Editing an antibody against ribosomal protein uS17

The target was uS17, a protein of the small ribosomal subunit, from Candidatus Giovannonibacteria, and the binder was an antibody Fv. All the structures and binding outcomes here were computed by a prediction model, not measured in a laboratory.

Target: MEKNKRPKIFRGKVASDRMTKTRVILIERYKKVPKYGKYIKISKKVKAHDEEGKYREGDRVEIQEVSPMSRDKRWKIIRLIERPLVADEVLTVTAEVPARGEEKA

Starting design: VH: QVQLVQSGGGVVQPRRSLRLSCAASGFFFDERDMHWVRQAPGKGLEWVAVIKIFGGDTYYADSVKGRFTVSRDNSKNTLYLQMNSLRAEDTSVYYCARAALRLKSSSYYGYIFDTWGQGTLVTVSS VL: QPVLTQPPSASGSPGQRVTISCSGSSSNIGSGKVNWYQQLPGTAPKLLIYSNSRRPSGVPDRFSGSKSGTSASLAISGLQSEDEAVYYCAASDKSRDYETVFGGGTKLTVL

The predicted pose of the binder on its target:
């Protein structure tokens, strides 16, 4: 009856808004390296659906896992968290996203 | 919308303690270094402390080192300042401030405070 | 004494241009970037200029910043009555980059 899994929700940054109803989302996390107690930045790019085309590069958003809409698109943007006032050049993201994975975050 | 909402101020006697709170909303709190800045009545701004996102490293102005402790609870999106052994010269409006994100390839030194709380007055008097 | 030196006051009439100086040293302004904060009466500071000359979204282009050597300058053109505020420059010392140092503030009066 109830098939029940809650869809995963992640935080991300809109890295590209060039497509009509698709946004490239950068998901970043920081992970402690056990040996040194230092942190590294881990990042991944995904494609997320933006039905109304309203999210822009630089936006901080929440994305929700959905049934695949295409081979590359398994997410939708569900909420704007922040549109930063400080220019993206100060906030430039430089890490490359690894190949698309199937792991849960 | 990004907000920092402060609480916990008041009038206290010297050598007593007080804890300030700064509740954050509208941004990813756990990704930002957070600061305290104070302003004595009629005076300028003075940096007090920072707590960083990694390992929770903290740094303090010499005037408060050993007496004040900055902390954060990322599950509650809240920044704290524990102020012990208060002195009359600690009388100030205390602001929390959010640091802008740093560029990876930048040799930028220092912080940009892109969001400030409304301020909380602490008065230390007998 | 503040680490960064600003004039304690400045004034101008509506429509005029005023400048506010900020003098530091090789270890702070000379080595890094300068930010400016506006504090309107009875309110918290607000970021006005960052990284010497950049404006946050929502700050009018009549506010501009510059840096030369160990000094920085904030310019306000087309002065308006709502610009009456205290303006602070800020930078970090090279030896303690976690710490922000502020100028003493400049109280701008619009005549």

Residues are numbered sequentially along each chain. In the starting design, CDR-H1 lay against the target's strands. Heavy-chain F28 packed on R11, R60 and I81, and heavy-chain D30 formed a salt bridge with R11. Heavy-chain R32 and R98 both paired with target E82, while heavy-chain F54 rested on Y30 and Y39. Heavy-chain L103 covered target E89 through T92, and light-chain Y50, P56 and S57 met the loop from L85 to A87.

Each round edited the baseline, meaning the best design up to that point.

Round 1. Two heavy-chain edits were made in CDR-H1, F to T at position 28 and R to N at position 32. The design was predicted to bind far more weakly, and no reliable pose emerged. The edits removed both the ring that lay on target R11, R60 and I81 and a positive charge that paired with E82. Either loss could have mattered, and the baseline stayed as it was.

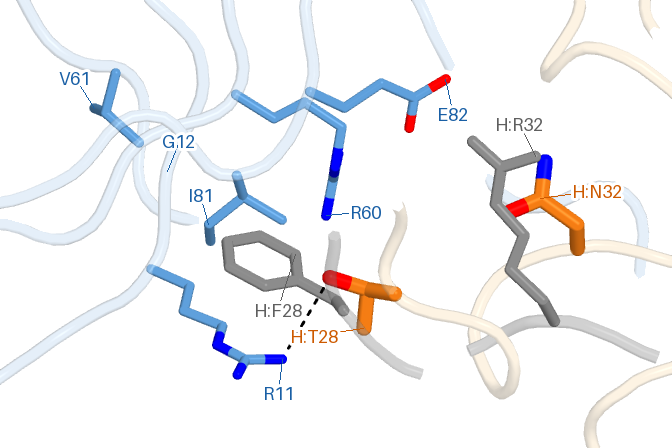
Heavy-chain F to T at 28 and R to N at 32 near target R11, R60, I81 and E82, with old side chains in gray, new ones in orange and target residues in blue. The close-ups each come from a single predicted structure, whose polar contacts are dashed; some don't hold up in repeat predictions, and the text doesn't count them.

Round 2. Heavy-chain position 28 went from F to W, and the prediction was tighter binding. The tryptophan kept the contacts with target R11, R60 and I81 and added G12 and V61. The pose shifted, bringing heavy-chain I53 onto target Y30. Arginines offer flat, stackable ends and long aliphatic stems, so the broader ring probably covered this patch better. This design became the baseline.

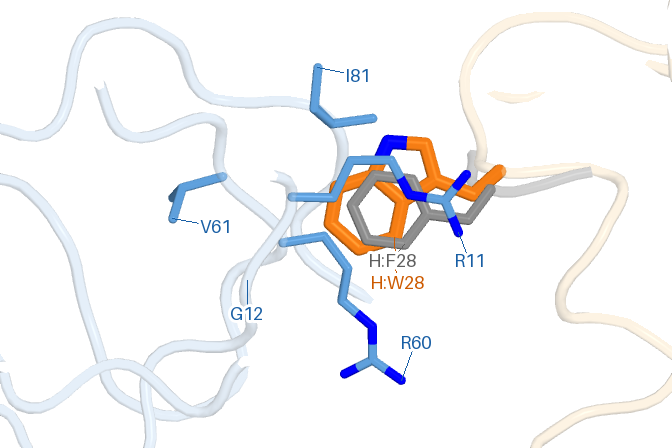
Heavy-chain F to W at 28, with target R11, G12, R60, V61 and I81.

Round 3. E to W at heavy-chain position 31 was combined with S to N at light-chain position 51, in CDR-L2. Predicted binding was much weaker. In the baseline, heavy-chain E31 formed a salt bridge with target R11, though it also sat near the like charge of E28. Light-chain S51 had no lasting contact. The variant could not be placed with confidence, and neither edit was kept.

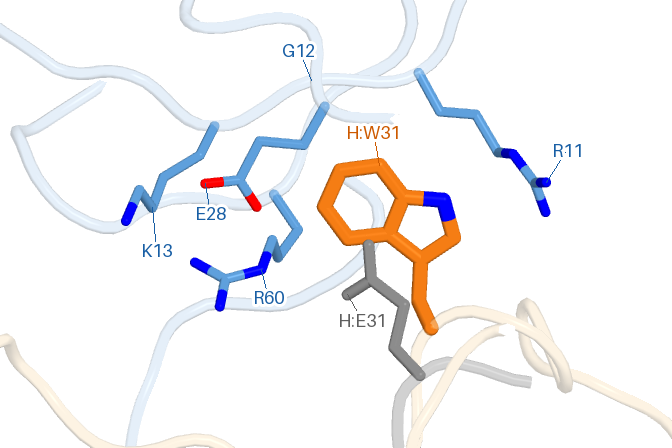
Heavy-chain E to W at 31, with target R11, K13, E28 and R60.

Round 4. The heavy-chain edits F to Y at position 27 and D to Q at position 30 gave a design predicted to bind far more weakly. F27 had only grazed target I81 and E82, whereas D30 had paired with R11. Losing that charge is a plausible cause, but with two edits and no trustworthy pose it remains a guess. Both were dropped.

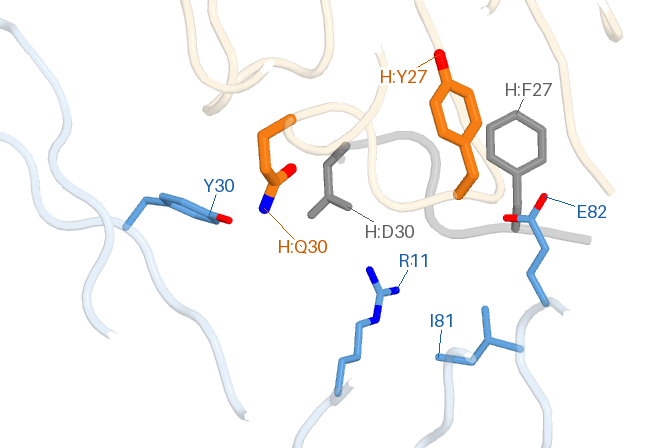
Heavy-chain F to Y at 27 and D to Q at 30, with target R11, Y30, I81 and E82.

Round 5. With R to T at light-chain position 54, predicted binding was about the same. The CDR-L2 arginine's salt bridge with target E89 disappeared, and threonine made no stable contact in its place. As the pose shifted, heavy-chain W28 reached target K13 and heavy-chain I112 reached V86. These gains may have offset the loss, or the bridge may have been worth little. The baseline was unchanged.

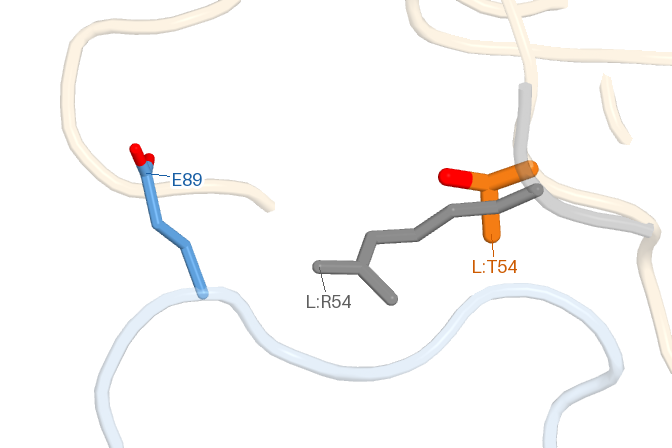
Light-chain R to T at 54, with target E89.

Round 6. E to W at heavy-chain position 31 was tried alone, and the design was predicted to bind much more weakly. No dependable pose was found, so this edit was enough to reproduce the outcome of round 3. On this baseline, keeping the salt bridge to target R11, or avoiding extra bulk, seemed to matter more than relieving the repulsion from E28. The edit was set aside.

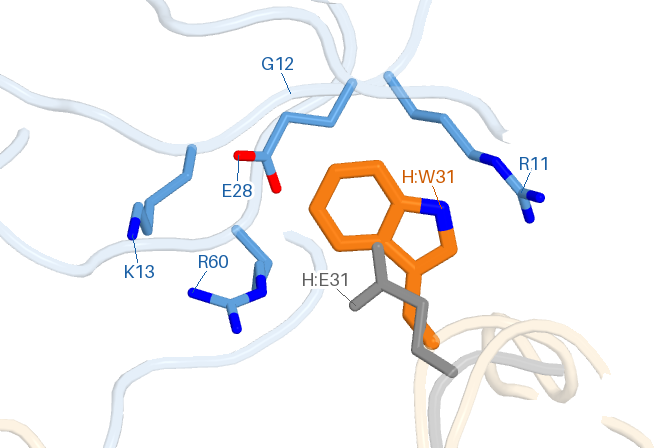
Heavy-chain E to W at 31, with target R11, G12, K13, E28 and R60.

Round 7. Changing Y to N at light-chain position 50 weakened predicted binding. This framework tyrosine had packed on target V86 and hydrogen-bonded to the backbone of A87. In a different pose, asparagine bonded to the backbone of V86 but lost the packing. The loop appeared to favor a side chain offering nonpolar surface as well as a polar tip, and the tyrosine stayed.

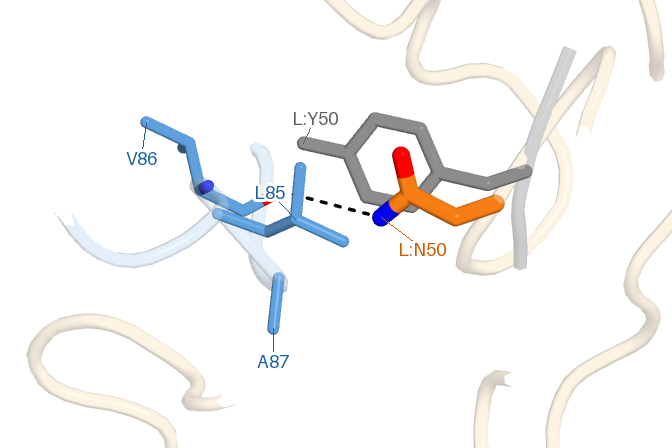
Light-chain Y to N at 50, with target L85, V86 and A87.

Round 8. Heavy-chain F to H at position 27 came with heavy-chain Y to L at position 109, in CDR-H3. Together they were predicted to bind more weakly. The Fv settled differently, with the histidine hydrogen-bonding to target R11 and packing on R11 and I81, more contact than the phenylalanine had made. Position 109 had no consistent contact before or after. These contacts did not explain the result, and the pair was discarded.

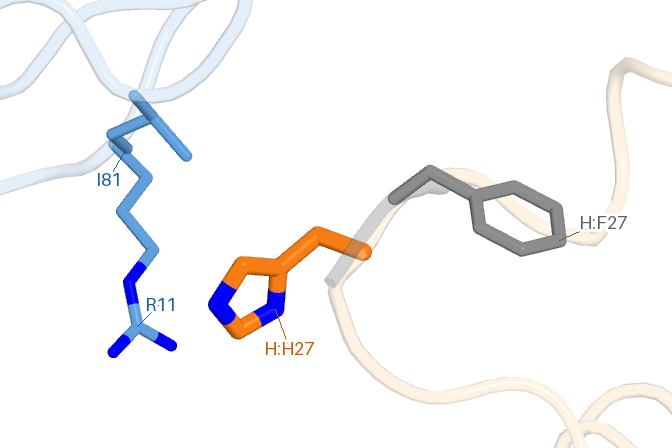
Heavy-chain F to H at 27, with target R11 and I81 and the old binder laid onto the new pose.

Round 9. After D to F at heavy-chain position 30, the model predicted weaker binding. The salt bridge with target R11 was gone, and in a new pose the phenylalanine packed on Y30 and Y39 instead. Aromatic packing apparently did not repay the lost charge pair, which fits the suspicion raised in round 4. The aspartate remained.

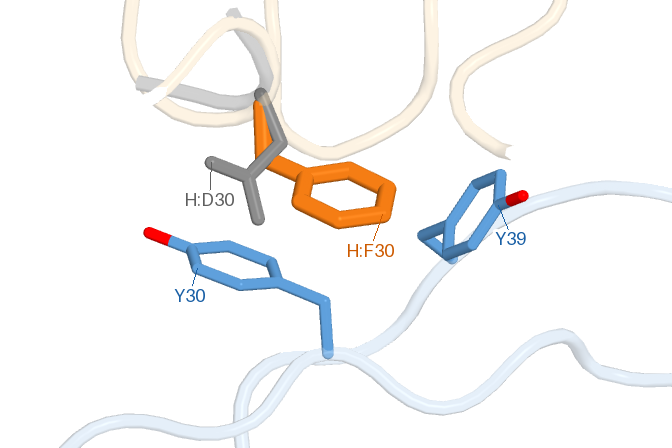
Heavy-chain D to F at 30, with target Y30 and Y39 and the old binder laid onto the new pose.

Round 10. L to V at heavy-chain position 103 left predicted binding essentially unchanged. This CDR-H3 leucine had touched the target in the starting design but no longer did so steadily in the baseline. With a shift in pose, valine packed on target E89 and V90 in a helix, and heavy-chain W28 reached K13. The added contacts brought no clear benefit, so the edit was not adopted.

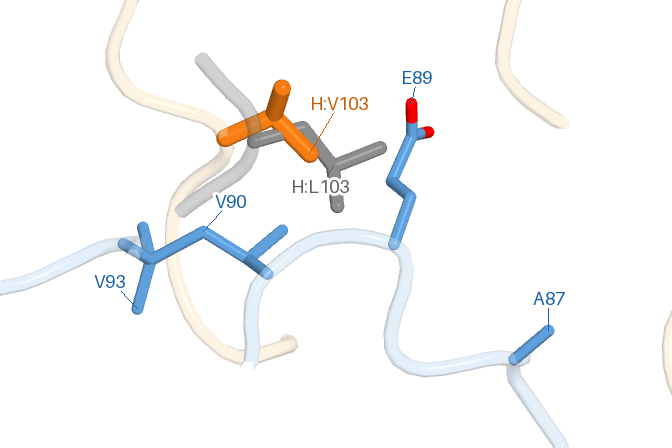
Heavy-chain L to V at 103, with target A87, E89, V90 and V93.

Round 11. Heavy-chain position 28 went from W to T, and predicted binding fell sharply. Tryptophan had spanned target R11, G12, R60, V61 and I81, while the threonine variant had no convincing pose. The predictions thus put W ahead of F and T far behind, suggesting that this patch needed a broad ring. The baseline kept its tryptophan.

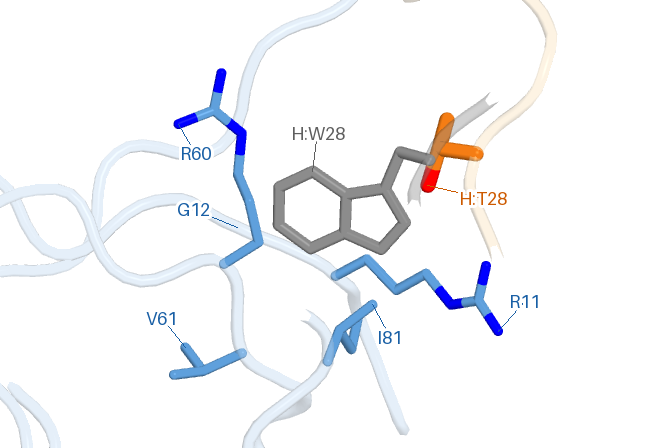
Heavy-chain W to T at 28, with target R11, G12, R60, V61 and I81.

Round 12. R to P at heavy-chain position 98 was paired with P to F at light-chain position 56. The variant was predicted to bind more weakly. It took another pose and lost the salt bridge from heavy-chain R98 to target E82, while the light-chain phenylalanine packed on L85 as proline had. The missing bridge may have been responsible, but moving prolines in or out can also reshape loops. Neither edit went forward.

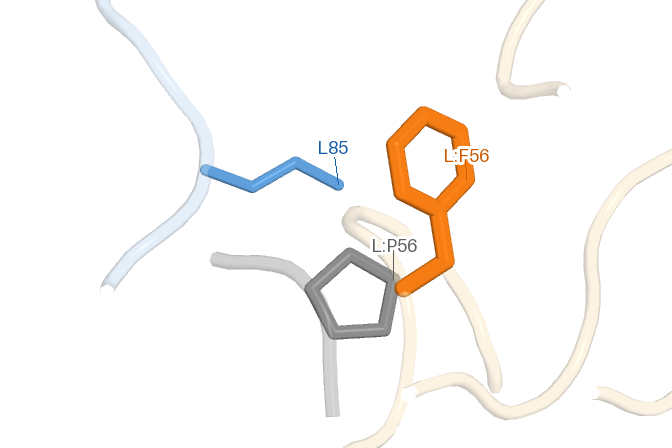
Light-chain P to F at 56, with target L85.

Round 13. The heavy-chain edits were F to L at position 54, in CDR-H2, and R to N at position 98. Weaker binding was predicted. Leucine kept target Y39 but lost Y30, and asparagine did not replace the bridge to E82. The pose shifted, adding contacts from heavy-chain F27 to E82 and heavy-chain W28 to K13. Both rounds that removed R98 fared worse, hinting at its value, though neither isolated it. The baseline held.

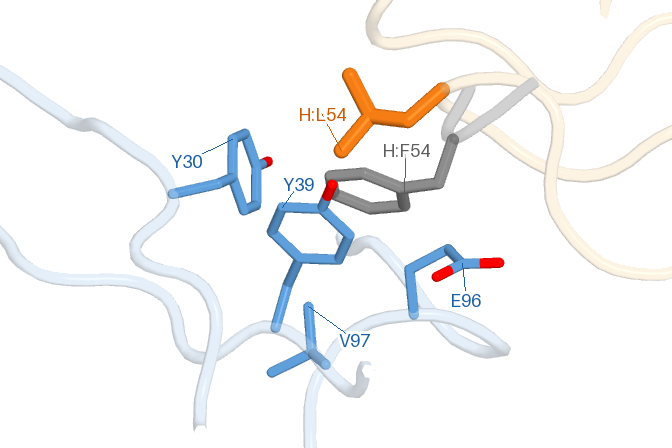
Heavy-chain F to L at 54, with target Y30, Y39, E96 and V97.

Round 14. L to E at heavy-chain position 101, in CDR-H3, was combined with S to N at light-chain position 51. This design was predicted to bind far more tightly. The leucine had only brushed target R60. In a different pose, glutamate formed salt bridges with K13 and R60, despite lying near E28. Light-chain position 51 still made no regular contact. An acid facing two basic residues is the likelier explanation, but neither edit was tested alone. Both entered the baseline.

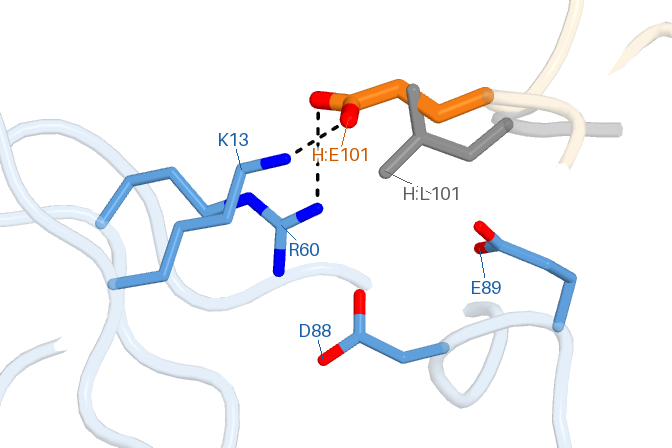
Heavy-chain L to E at 101, with target K13, R60, D88 and E89.

Round 15. Heavy-chain E to W at position 31 came with heavy-chain S to R at position 106, and the pair was predicted to bind more tightly. Tryptophan gave up the salt bridge with target R11 but packed across R11, E28, R29 and Y30. In CDR-H3, arginine packed on target E89, which serine had only skimmed. The pose shifted, and heavy-chain W28 lost target G12. The same edit at position 31 had fared very poorly in rounds 3 and 6, so the pose reached in round 14, or the accompanying arginine, may have let it fit. Both edits were kept.

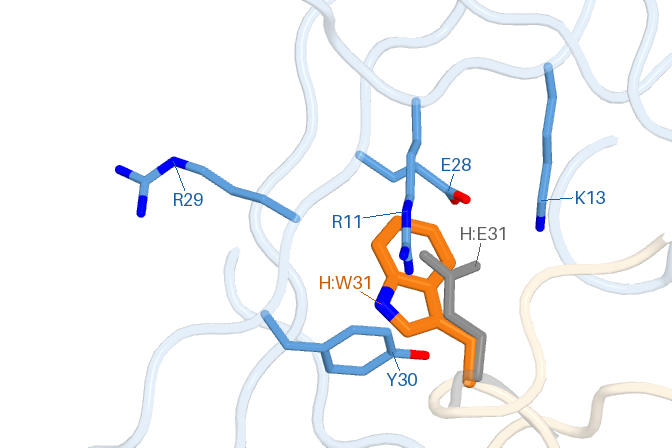
Heavy-chain E to W at 31, with target R11, K13, E28, R29 and Y30.

That last design was the best overall, and was predicted to bind far more tightly than the start, with a confidently modelled interface. It carried heavy-chain W28, W31, E101 and R106, along with light-chain N51. In its final pose, heavy-chain E101 paired with target K13 and K41.

Final design: VH: QVQLVQSGGGVVQPRRSLRLSCAASGFWFDWRDMHWVRQAPGKGLEWVAVIKIFGGDTYYADSVKGRFTVSRDNSKNTLYLQMNSLRAEDTSVYYCARAAERLKSRSYYGYIFDTWGQGTLVTVSS VL: QPVLTQPPSASGSPGQRVTISCSGSSSNIGSGKVNWYQQLPGTAPKLLIYNNSRRPSGVPDRFSGSKSGTSASLAISGLQSEDEAVYYCAASDKSRDYETVFGGGTKLTVL

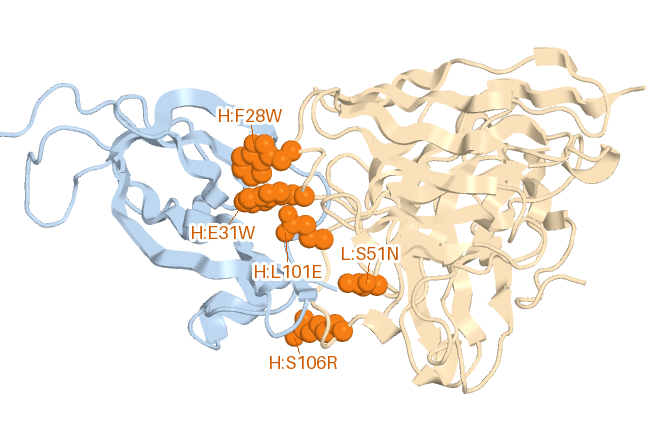
The final complex, with the target in pale blue, the binder in pale orange and side chains that differ from the start as orange spheres.

For this target, the predictions favored a large aromatic at heavy-chain position 28, lying over target R11, R60, V61 and I81. Around it they favored complementary charges: heavy-chain D30 for target R11, probably an acid at heavy-chain 101 for the basic patch around K13, and, less certainly, heavy-chain R32 and R98 for E82. Light-chain Y50 suited target V86 and A87, and the best design also kept heavy-chain F54 on Y30 and Y39.

The predictions argued against a small residue at heavy-chain 28, trading away the charge at heavy-chain 30, or shrinking light-chain 50 to asparagine. Light-chain 54 and heavy-chain 103 each tolerated the one edit tried. Tryptophan at heavy-chain 31 was favored only alongside the later edits, so a bulky residue there needs to be judged with the rest of the interface in place.